# Designing a minibinder for DNA-3-methyladenine glycosylase I

The target, DNA-3-methyladenine glycosylase I from a Chloroflexota bacterium: MDHHKQPKPPRELSGYLESMTRVVFSSGLNWRVVEAKWPSIREAFLDFQPERVARMSARDIDRLAGDSRVIRNVPKIEATVLNAKEVVAIGKTPDRFRAYLRSLGPASEATAALRKRFRYLGDHGSYYFLWAVGEKVPPWDERGSRPSKPAARARAKAKKPSAKPAGTSRRRPTR

The starting design, a 72-residue minibinder: MEELFEKIEGISNREEFERFIREDLAEYFSEREREFLRRFLESFLSEFGFDNASPEMMSFYFRRGLSLVRNQ

Folding the sequences together gives this model.
């Protein structure tokens, strides 16, 4: 395999989701295990066709979580389904998704936007994703090296900060 | 230079990484350049894990580090 050449852009929307999901599963997991299971992972996620993945139910996720052919990581399986929903929401063709990526501005802004919108993409994972799908990625800058909080915060669902429930703080309870 | 890419693709732990920075890069880069490369590569490896990054990812980030060092 030639590690020195940038991949060409995917011809299908499924290629974008598959590339993203490979980054998701590569974070914090041994690359040999991920690589060995990838053909089965691809099959289990319906060849990464985004509309099909986006429709997977909690029961489908539970079924995958018990499937020895894939990696038993429920948060990443859930993230893959949620990321598929985002891919579909952005655009249903590879050209529309590519246009979205290019609309995000310079790589530093693009990685920040990707990190906010997609589950389990960190600063470096987002940068690698852009490269892996054939986008131009300028030299890495110092802003991308900031220490990061754990990516598995599930905070996308908990974006409504629990620290903001003003209703309880107004209750100056006379106890 | 191809030898450096082959060596970094074989790194699988922090000790090998430190040796790569200290010894293998010394023939090509100044101490200041090596410290930049160390910092850049460590930020990536902290996100993915020293034992976890694939040869492709190691080559990718090394190539990017080299580009950044040249454009300093």
């Amino acid at each position: 395999m030639d590690h020195h050449k940038q991949p060409k852009p995917p011809r299908e929307l499924s290629g974008y989701l598959e590339s993203m999901t490979r980054v998701v599963f590569s974070s914090g997991l041994n690359w040999r295990v991920v690589e060995a299971k990838w053909p089965s992972i691809r099959e289990a996620f319906l060849d990464f066709q985004p509309e099909r993945v986006a429709r997977m139910s909690a029961r489908d996720i539970d079924r995958l979580a018990g499937d020895s052919r894939v990696i038993r990581n429920v948060p990443k399986i859930e993230a893959t389904v949620l990321n598929a929903k985002e891919v579909v929401a952005i655009g249903k063709t590879p050209d529309r998704f590519r246009a979205y990526l290019r609309s995000l501005g310079p790589a530093s802004e693009a990685t920040a936007a990707l990190r906010k919108r997609f589950r389990y993409l960190g600063d470096h994972g987002s940068y690698y994703f852009l490269w892996a799908v054939g986008e131009k990625v300028p030299p890495w800058d110092e802003r991308g090296s900031r220490p990061s909080k754990p990516a598995a915060r599930a905070r996308a669902k908990a974006k409504k900060p629990s620290a903001k429930p003003a209703g309880t703080s107004r209750r100056r309870p006379t106890r | 230079m191809e030898e450096l890419f082959e060596k970094i693709e074989g790194i699988s732990n922090r000790e090998e990484f430190e040796r790569f920075i200290r010894e293998d890069l010394a023939e090509y880069f100044s101490e200041r350049e090596r410290e930049f490369l160390r910092r850049f590569l460590e930020s990536f490896l902290s996100e993915f894990g020293f034992d976890n990054a694939s040869p492709e990812m190691m080559s990718f980030y090394f190539r990017r580090g080299l580009s950044l060092v040249r454009n300093q």

The site combines a helical patch, carrying target H124, G125, Y127, Y128 and W131, with the stretch from target S26 through a loop to W31. Initially, binder helix 3 lies against target H124, the following binder loop meets target G28 to W31, and binder helix 4 covers the aromatic side chains. The target's N-terminal H3 and H4 also touch the binder.

However plausible they look, all structures and binding effects here are computed, not measured. Each round mutates the incumbent, the best design so far.

## Round 1

What happens when D51E lengthens an acidic side chain in the binder loop?

Result: Predicted binding is about the same, and the starting design stays. Either residue hydrogen-bonds to target N30 through its own backbone, which may explain why side-chain length matters little.

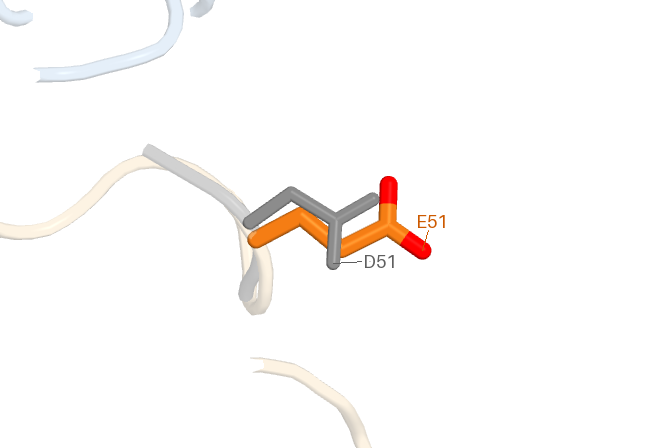
D51E is shown with the old side chain gray and the new one orange; target residues, blue elsewhere, are too distant to appear. Only one of the repeated predictions is pictured each time, with dashes for its possible hydrogen bonds; some don't hold up in repeat predictions, and the text doesn't count them.

## Round 2

Does A53Q, a longer, polar side chain in the same loop, make a difference?

Result: The modelled interaction is essentially unchanged, so alanine stays. Both residues only graze target W31. The binder shifts, losing its D51 bond to target N30 and bringing its R63 near the like-charged target R143, at no evident net cost.

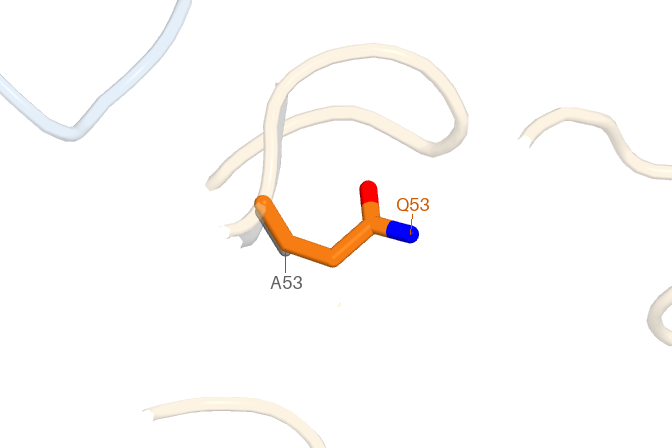
A53Q is shown, with no target residue near enough to draw.

## Round 3

On helix 4, R64N exchanges a long cation for a short amide. What follows?

Result: The variant is predicted to bind about equally well and is not kept. Arginine rests against target Y127. Asparagine hydrogen-bonds to that tyrosine and to the target W140 backbone, and also lies against target P139. A richer set of contacts need not mean an improvement.

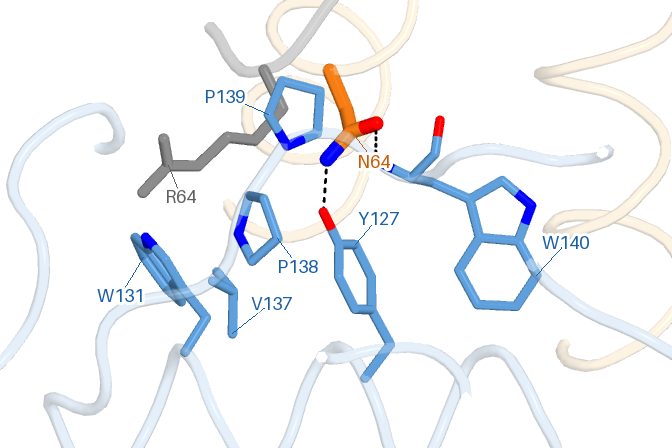
R64N is shown with target Y127, W131 and V137 to W140.

## Round 4

What does F40E/D51H/R63L do, spanning helix 3, the loop and helix 4?

Result: Predicted binding holds level, and the incumbent stands. Binder position 40 has no lasting target contact either way, and binder H51 retains the backbone bond to target N30. Binder position 63 leaves target H4 for W140 and P147 as the pose moves.

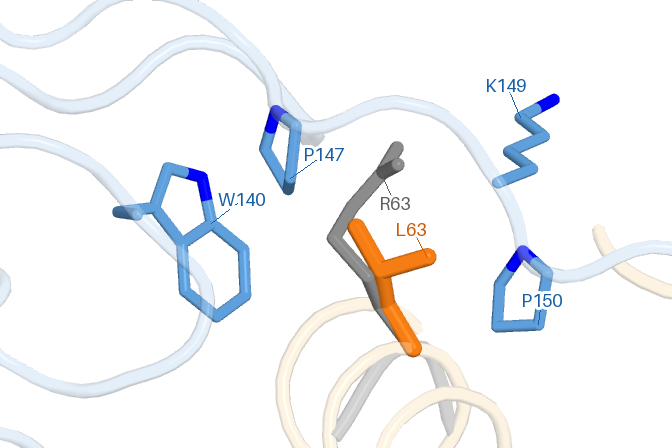
R63L is shown with target W140, P147, K149 and P150.

## Round 5

And what does R63L do alone?

Result: This is a comparable predicted binder, so arginine stays. Leucine gives up the hydrogen bond to target H4 and settles against target P139, suggesting that the H4 contact is replaceable.

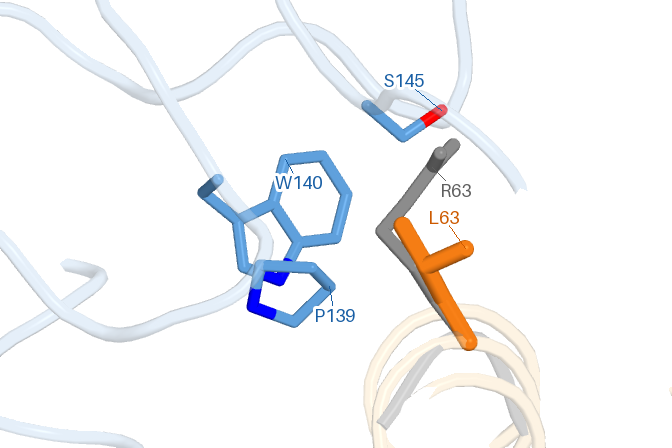
R63L is shown with target P139, W140 and S145.

## Round 6

How does the binder loop respond to a branched hydrophobic residue, A53L?

Result: Predicted binding is weaker, and the mutation is dropped. Alanine only brushes target W31, and the variant cannot be placed reliably, so contacts offer no explanation. Since glutamine is tolerated here, size alone is an unlikely cause.

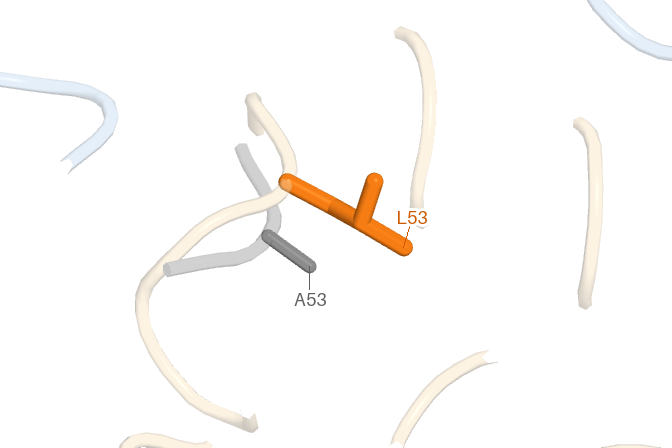
A53L is overlaid on the earlier pose, with no target residue close enough to draw.

## Round 7

What comes of changing helices 3 and 4 together with F44N/E47H/R64V?

Result: The variant is predicted to bind worse and is set aside. Binder N44 gains a hydrogen bond to target H124, but binder H47 lacks glutamate's bonds to the target H124 and G125 backbone, and binder V64 hardly reaches target Y127. A carboxylate suits backbone NH groups near the start of a helix, so losing it is a plausible cause, though not an isolated one.

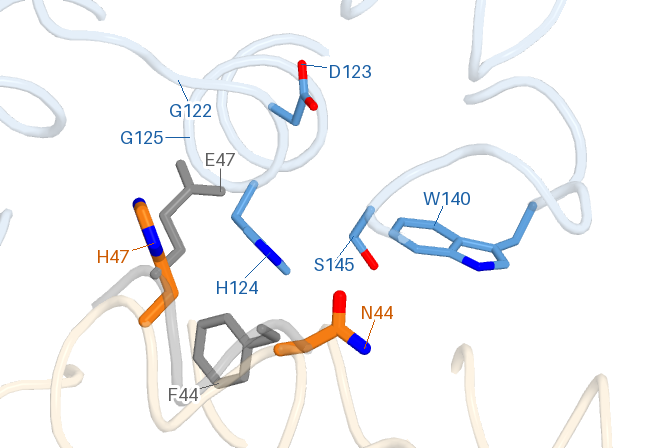
E47H and F44N are shown with target G122 to G125, W140 and S145.

## Round 8

How does the binder fare with F48L/A53S/E56A?

Result: It is a poorer predicted binder, and the incumbent remains. No dependable pose emerges. In the incumbent, binder F48 lies against target S26, S27, H124 and G125, while binder E56 hydrogen-bonds to target Y128. Removing either the ring or the carboxylate could matter, but the mutations cannot be judged separately.

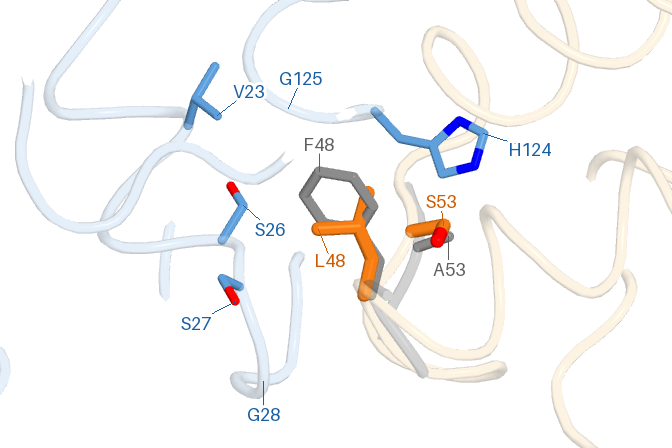
F48L and A53S are shown with target V23, S26 to G28, H124 and G125.

## Round 9

Does N71V, near the end of binder helix 4, matter?

Result: Predicted binding scarcely changes, and asparagine stays. Neither side chain holds a target contact, consistent with a peripheral position in this design.

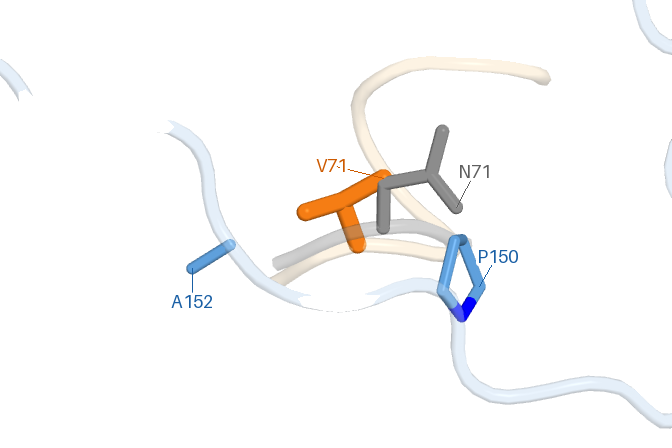
N71V is shown with target P150 and A152.

## Round 10

What about F36H, a smaller, more polar ring on helix 3?

Result: The modelled interaction is about as strong as before, and the mutation is not carried forward. Neither ring engages the target consistently, so there is little direct contact to lose.

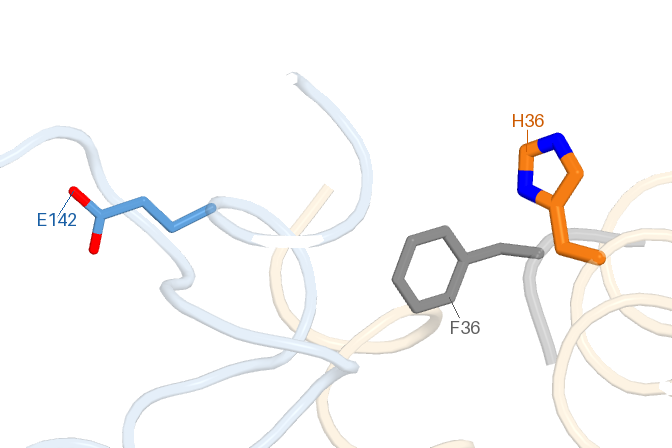
F36H is shown with target E142.

## Round 11

Further along helix 3, what happens when F44A removes a ring altogether?

Result: Predicted binding is stronger, and F44A enters the incumbent. Alanine still touches target H124, as phenylalanine does. The binder resettles, giving up its D51 bond to target N30 and its Y61 contact with target Y128. Those losses do not explain a gain; perhaps a small side chain accommodates the histidine more comfortably.

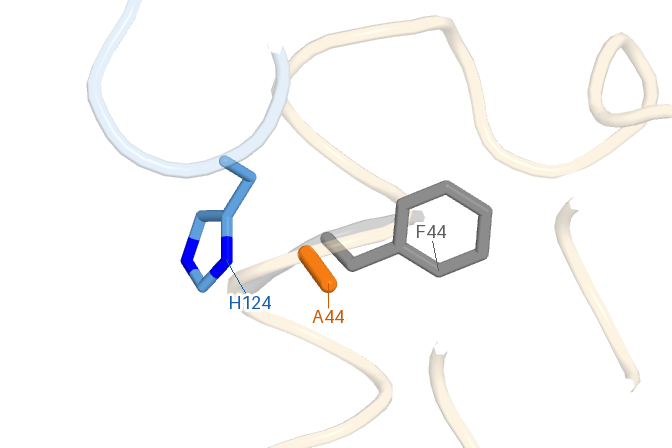
F44A is shown with target H124.

## Round 12

What does P55Q/E56V/F60Y do to the first turns of helix 4?

Result: The modelled interaction gets much weaker, and none of these is kept. In the incumbent, binder P55 meets target W31, binder E56 hydrogen-bonds to target Y128, and binder F60 sits among target Y127, Y128 and W131. The variant has no trustworthy placement. Making nonpolar contacts more polar while removing a hydrogen bond may spoil this fit, but the blame cannot be divided.

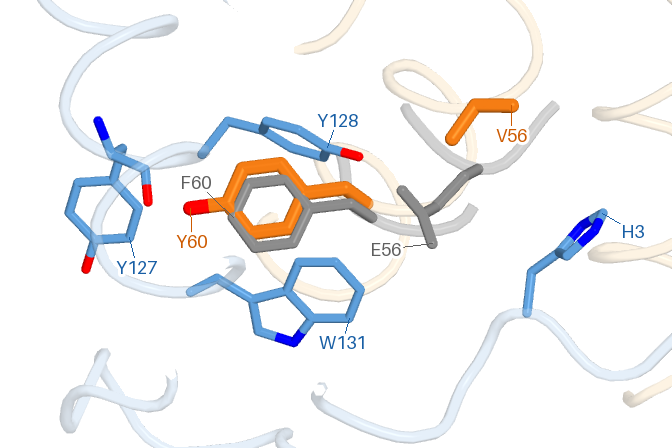
F60Y and E56V are overlaid on the earlier pose beside target H3, Y127, Y128 and W131.

## Round 13

D51E/Y61F/R64M lengthens an acid, removes a hydroxyl and takes away a positive charge. What is the net effect?

Result: The variant is expected to be a stronger binder and becomes the incumbent. Binder F61 stays against target H124 without tyrosine's hydrogen bond to its backbone. Binder M64 trades arginine's bond to target Y127 for a light touch on target P138 to W140, while binder position 51 still only skims target N30. D51E is neutral in round 1, so a less polar helix 4 may be responsible, although neither mutation there is tested alone.

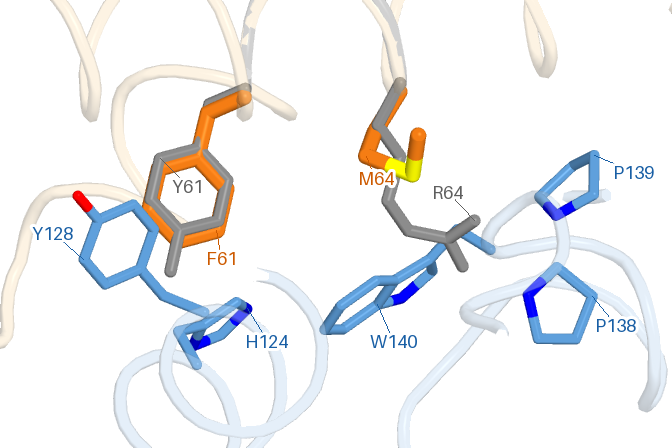
R64M and Y61F are shown with target H124, Y128 and P138 to W140.

## Round 14

What happens when N52G takes a side chain out of the binder loop?

Result: The design is predicted to bind better, and N52G is carried forward. Asparagine contacts target L29 and N30 and makes a backbone-to-backbone hydrogen bond with target W31. Glycine pairs its backbone with target L29 instead, binder E51 takes over the W31 bond, and binder M57 reaches target V23 and S26. Glycine's conformational freedom probably lets the two loops fit together more closely.

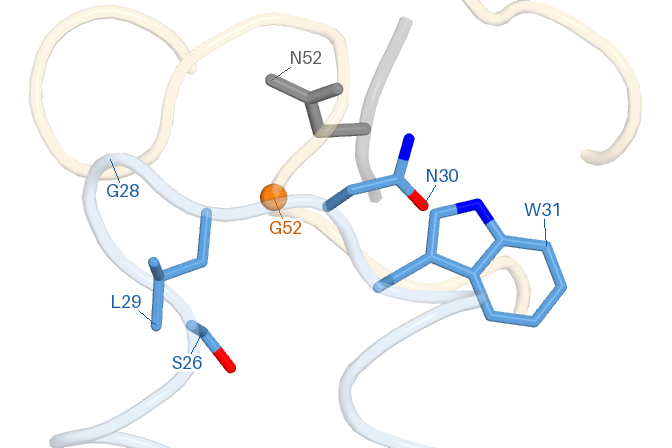
N52G is shown with target S26 and G28 to W31.

## Round 15

How does S43K, a long, positive side chain on helix 3, affect things?

Result: The modelled interaction gets stronger, making this the incumbent. Serine by now hardly meets target H124, whereas lysine lies against it. Binder F40 also engages that histidine, and binder E47 exchanges a hydrogen bond to the backbone of target G122 for one to target D123. Lysine's long hydrocarbon stem may help enclose the histidine; no salt bridge is seen.

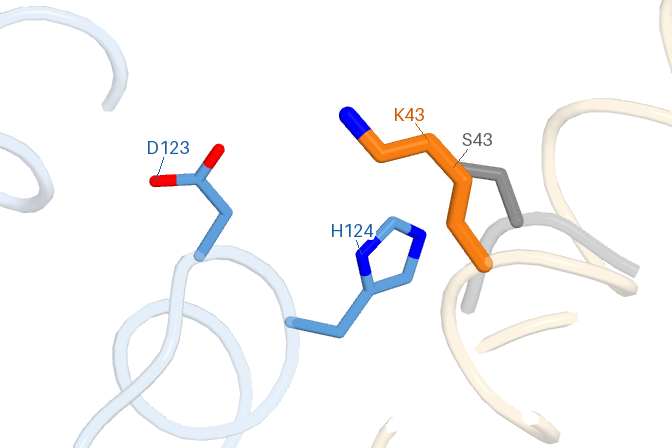
S43K is shown with target D123 and H124.

## Round 16

What follows from A44V/E47K/E56N, which adds bulk, reverses one charge and removes another?

Result: Predicted binding is far weaker, so the incumbent holds. Binder V44 and K47 touch target H124, but glutamate's bonds to the target D123 to G125 backbone vanish, and binder F40 and K43 let go of the histidine. Binder N56 scarcely reaches target Y128. The lost carboxylates echo rounds 7, 8 and 12, though valine's bulk may contribute too.

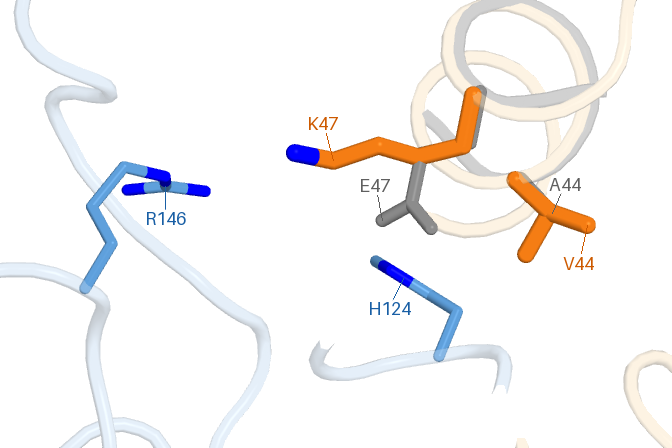
E47K and A44V are shown with target H124 and R146.

## Round 17

What does an aromatic ring do on helix 4 in R63F?

Result: This is a poorer predicted binder, and arginine stays. The ring meets target H4, whereas the incumbent's arginine lies on target P139. Binder F40 loses target H124, and binder F61 loses target Y128. Leucine is tolerated here in the starting design, so this rearrangement seems a likelier cause than lost charge alone.

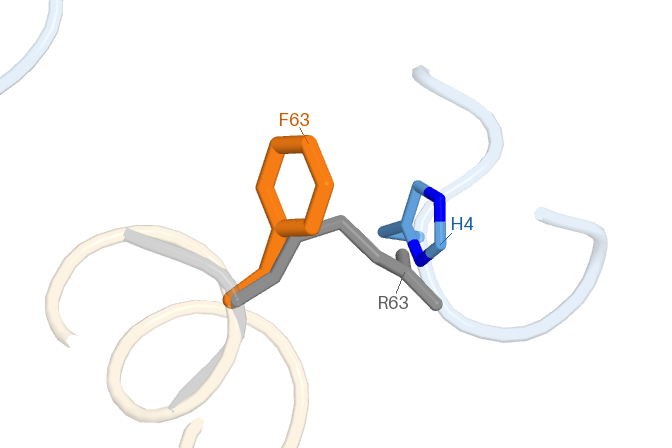
R63F is shown with target H4.

## Round 18

How does F40S/G52K/M64W fare, shrinking one side chain and enlarging two?

Result: It is expected to be a weaker binder and is not adopted. Binder S40 loses touch with target H124, while binder W64 meets target Y127 and P138 just as methionine now does. Binder K52 takes the backbone bond with target W31 away from binder E51, and binder M57 loses target V23. This partly reverses round 14, though the cost cannot be pinned on G52K alone.

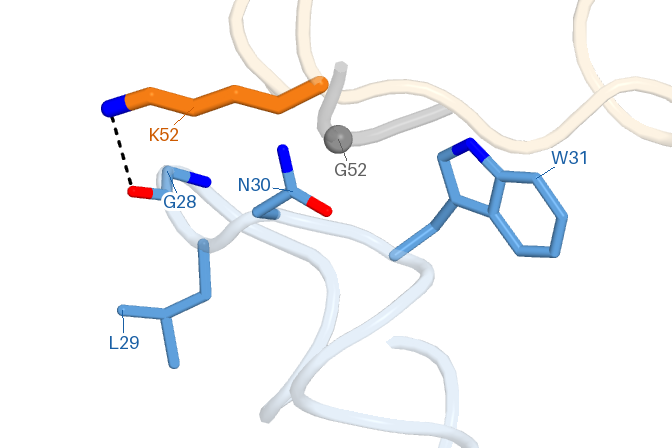
G52K is shown with target G28 to W31.

## The final design and what the target wants

The best design is the incumbent from round 15, carrying S43K/F44A/D51E/N52G/Y61F/R64M. It is predicted to bind far better than the start, and its interface is modelled with confidence.

Its sequence: MEELFEKIEGISNREEFERFIREDLAEYFSEREREFLRRFLEKALSEFGFEGASPEMMSFFFRMGLSLVRNQ

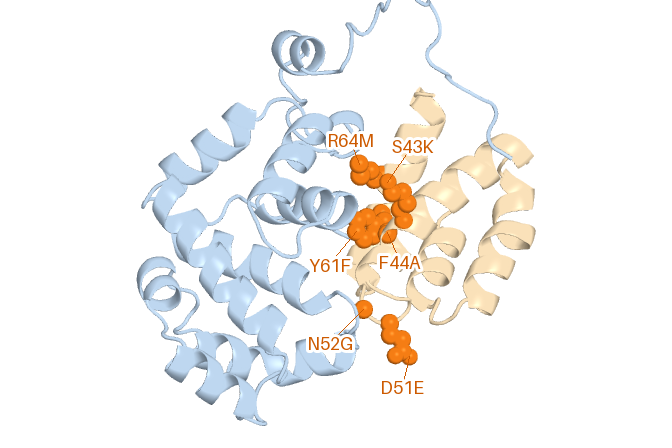
The final complex is shown with the target pale blue, the binder pale orange and side chains that differ from the start as orange spheres.

Around target H124, the predictions favor a small alanine at binder position 44 and a long lysine at 43, with binder F40 and F61 alongside. In the binder loop they favor glycine at 52, where the backbones of the two proteins pair. The preferences at 43, 44 and 52 have the clearest support, because each comes from a single mutation.

Combined mutations suggest, less firmly, keeping binder E47 for the target D123 to G125 backbone and binder E56 for target Y128. They also point to nonpolar surfaces: binder F48 against target V23, S26 and S27, binder P55 against target W31, binder F60 among target Y127, Y128 and W131, and the pair F61 and M64 further along binder helix 4.

The predictions disfavor leucine at binder position 53, phenylalanine at 63, and every tested combination that replaces E47 or E56. Overall, they favor a binder that preserves these glutamates and its hydrophobic face while leaving room for the target's H124 and the loop around its L29.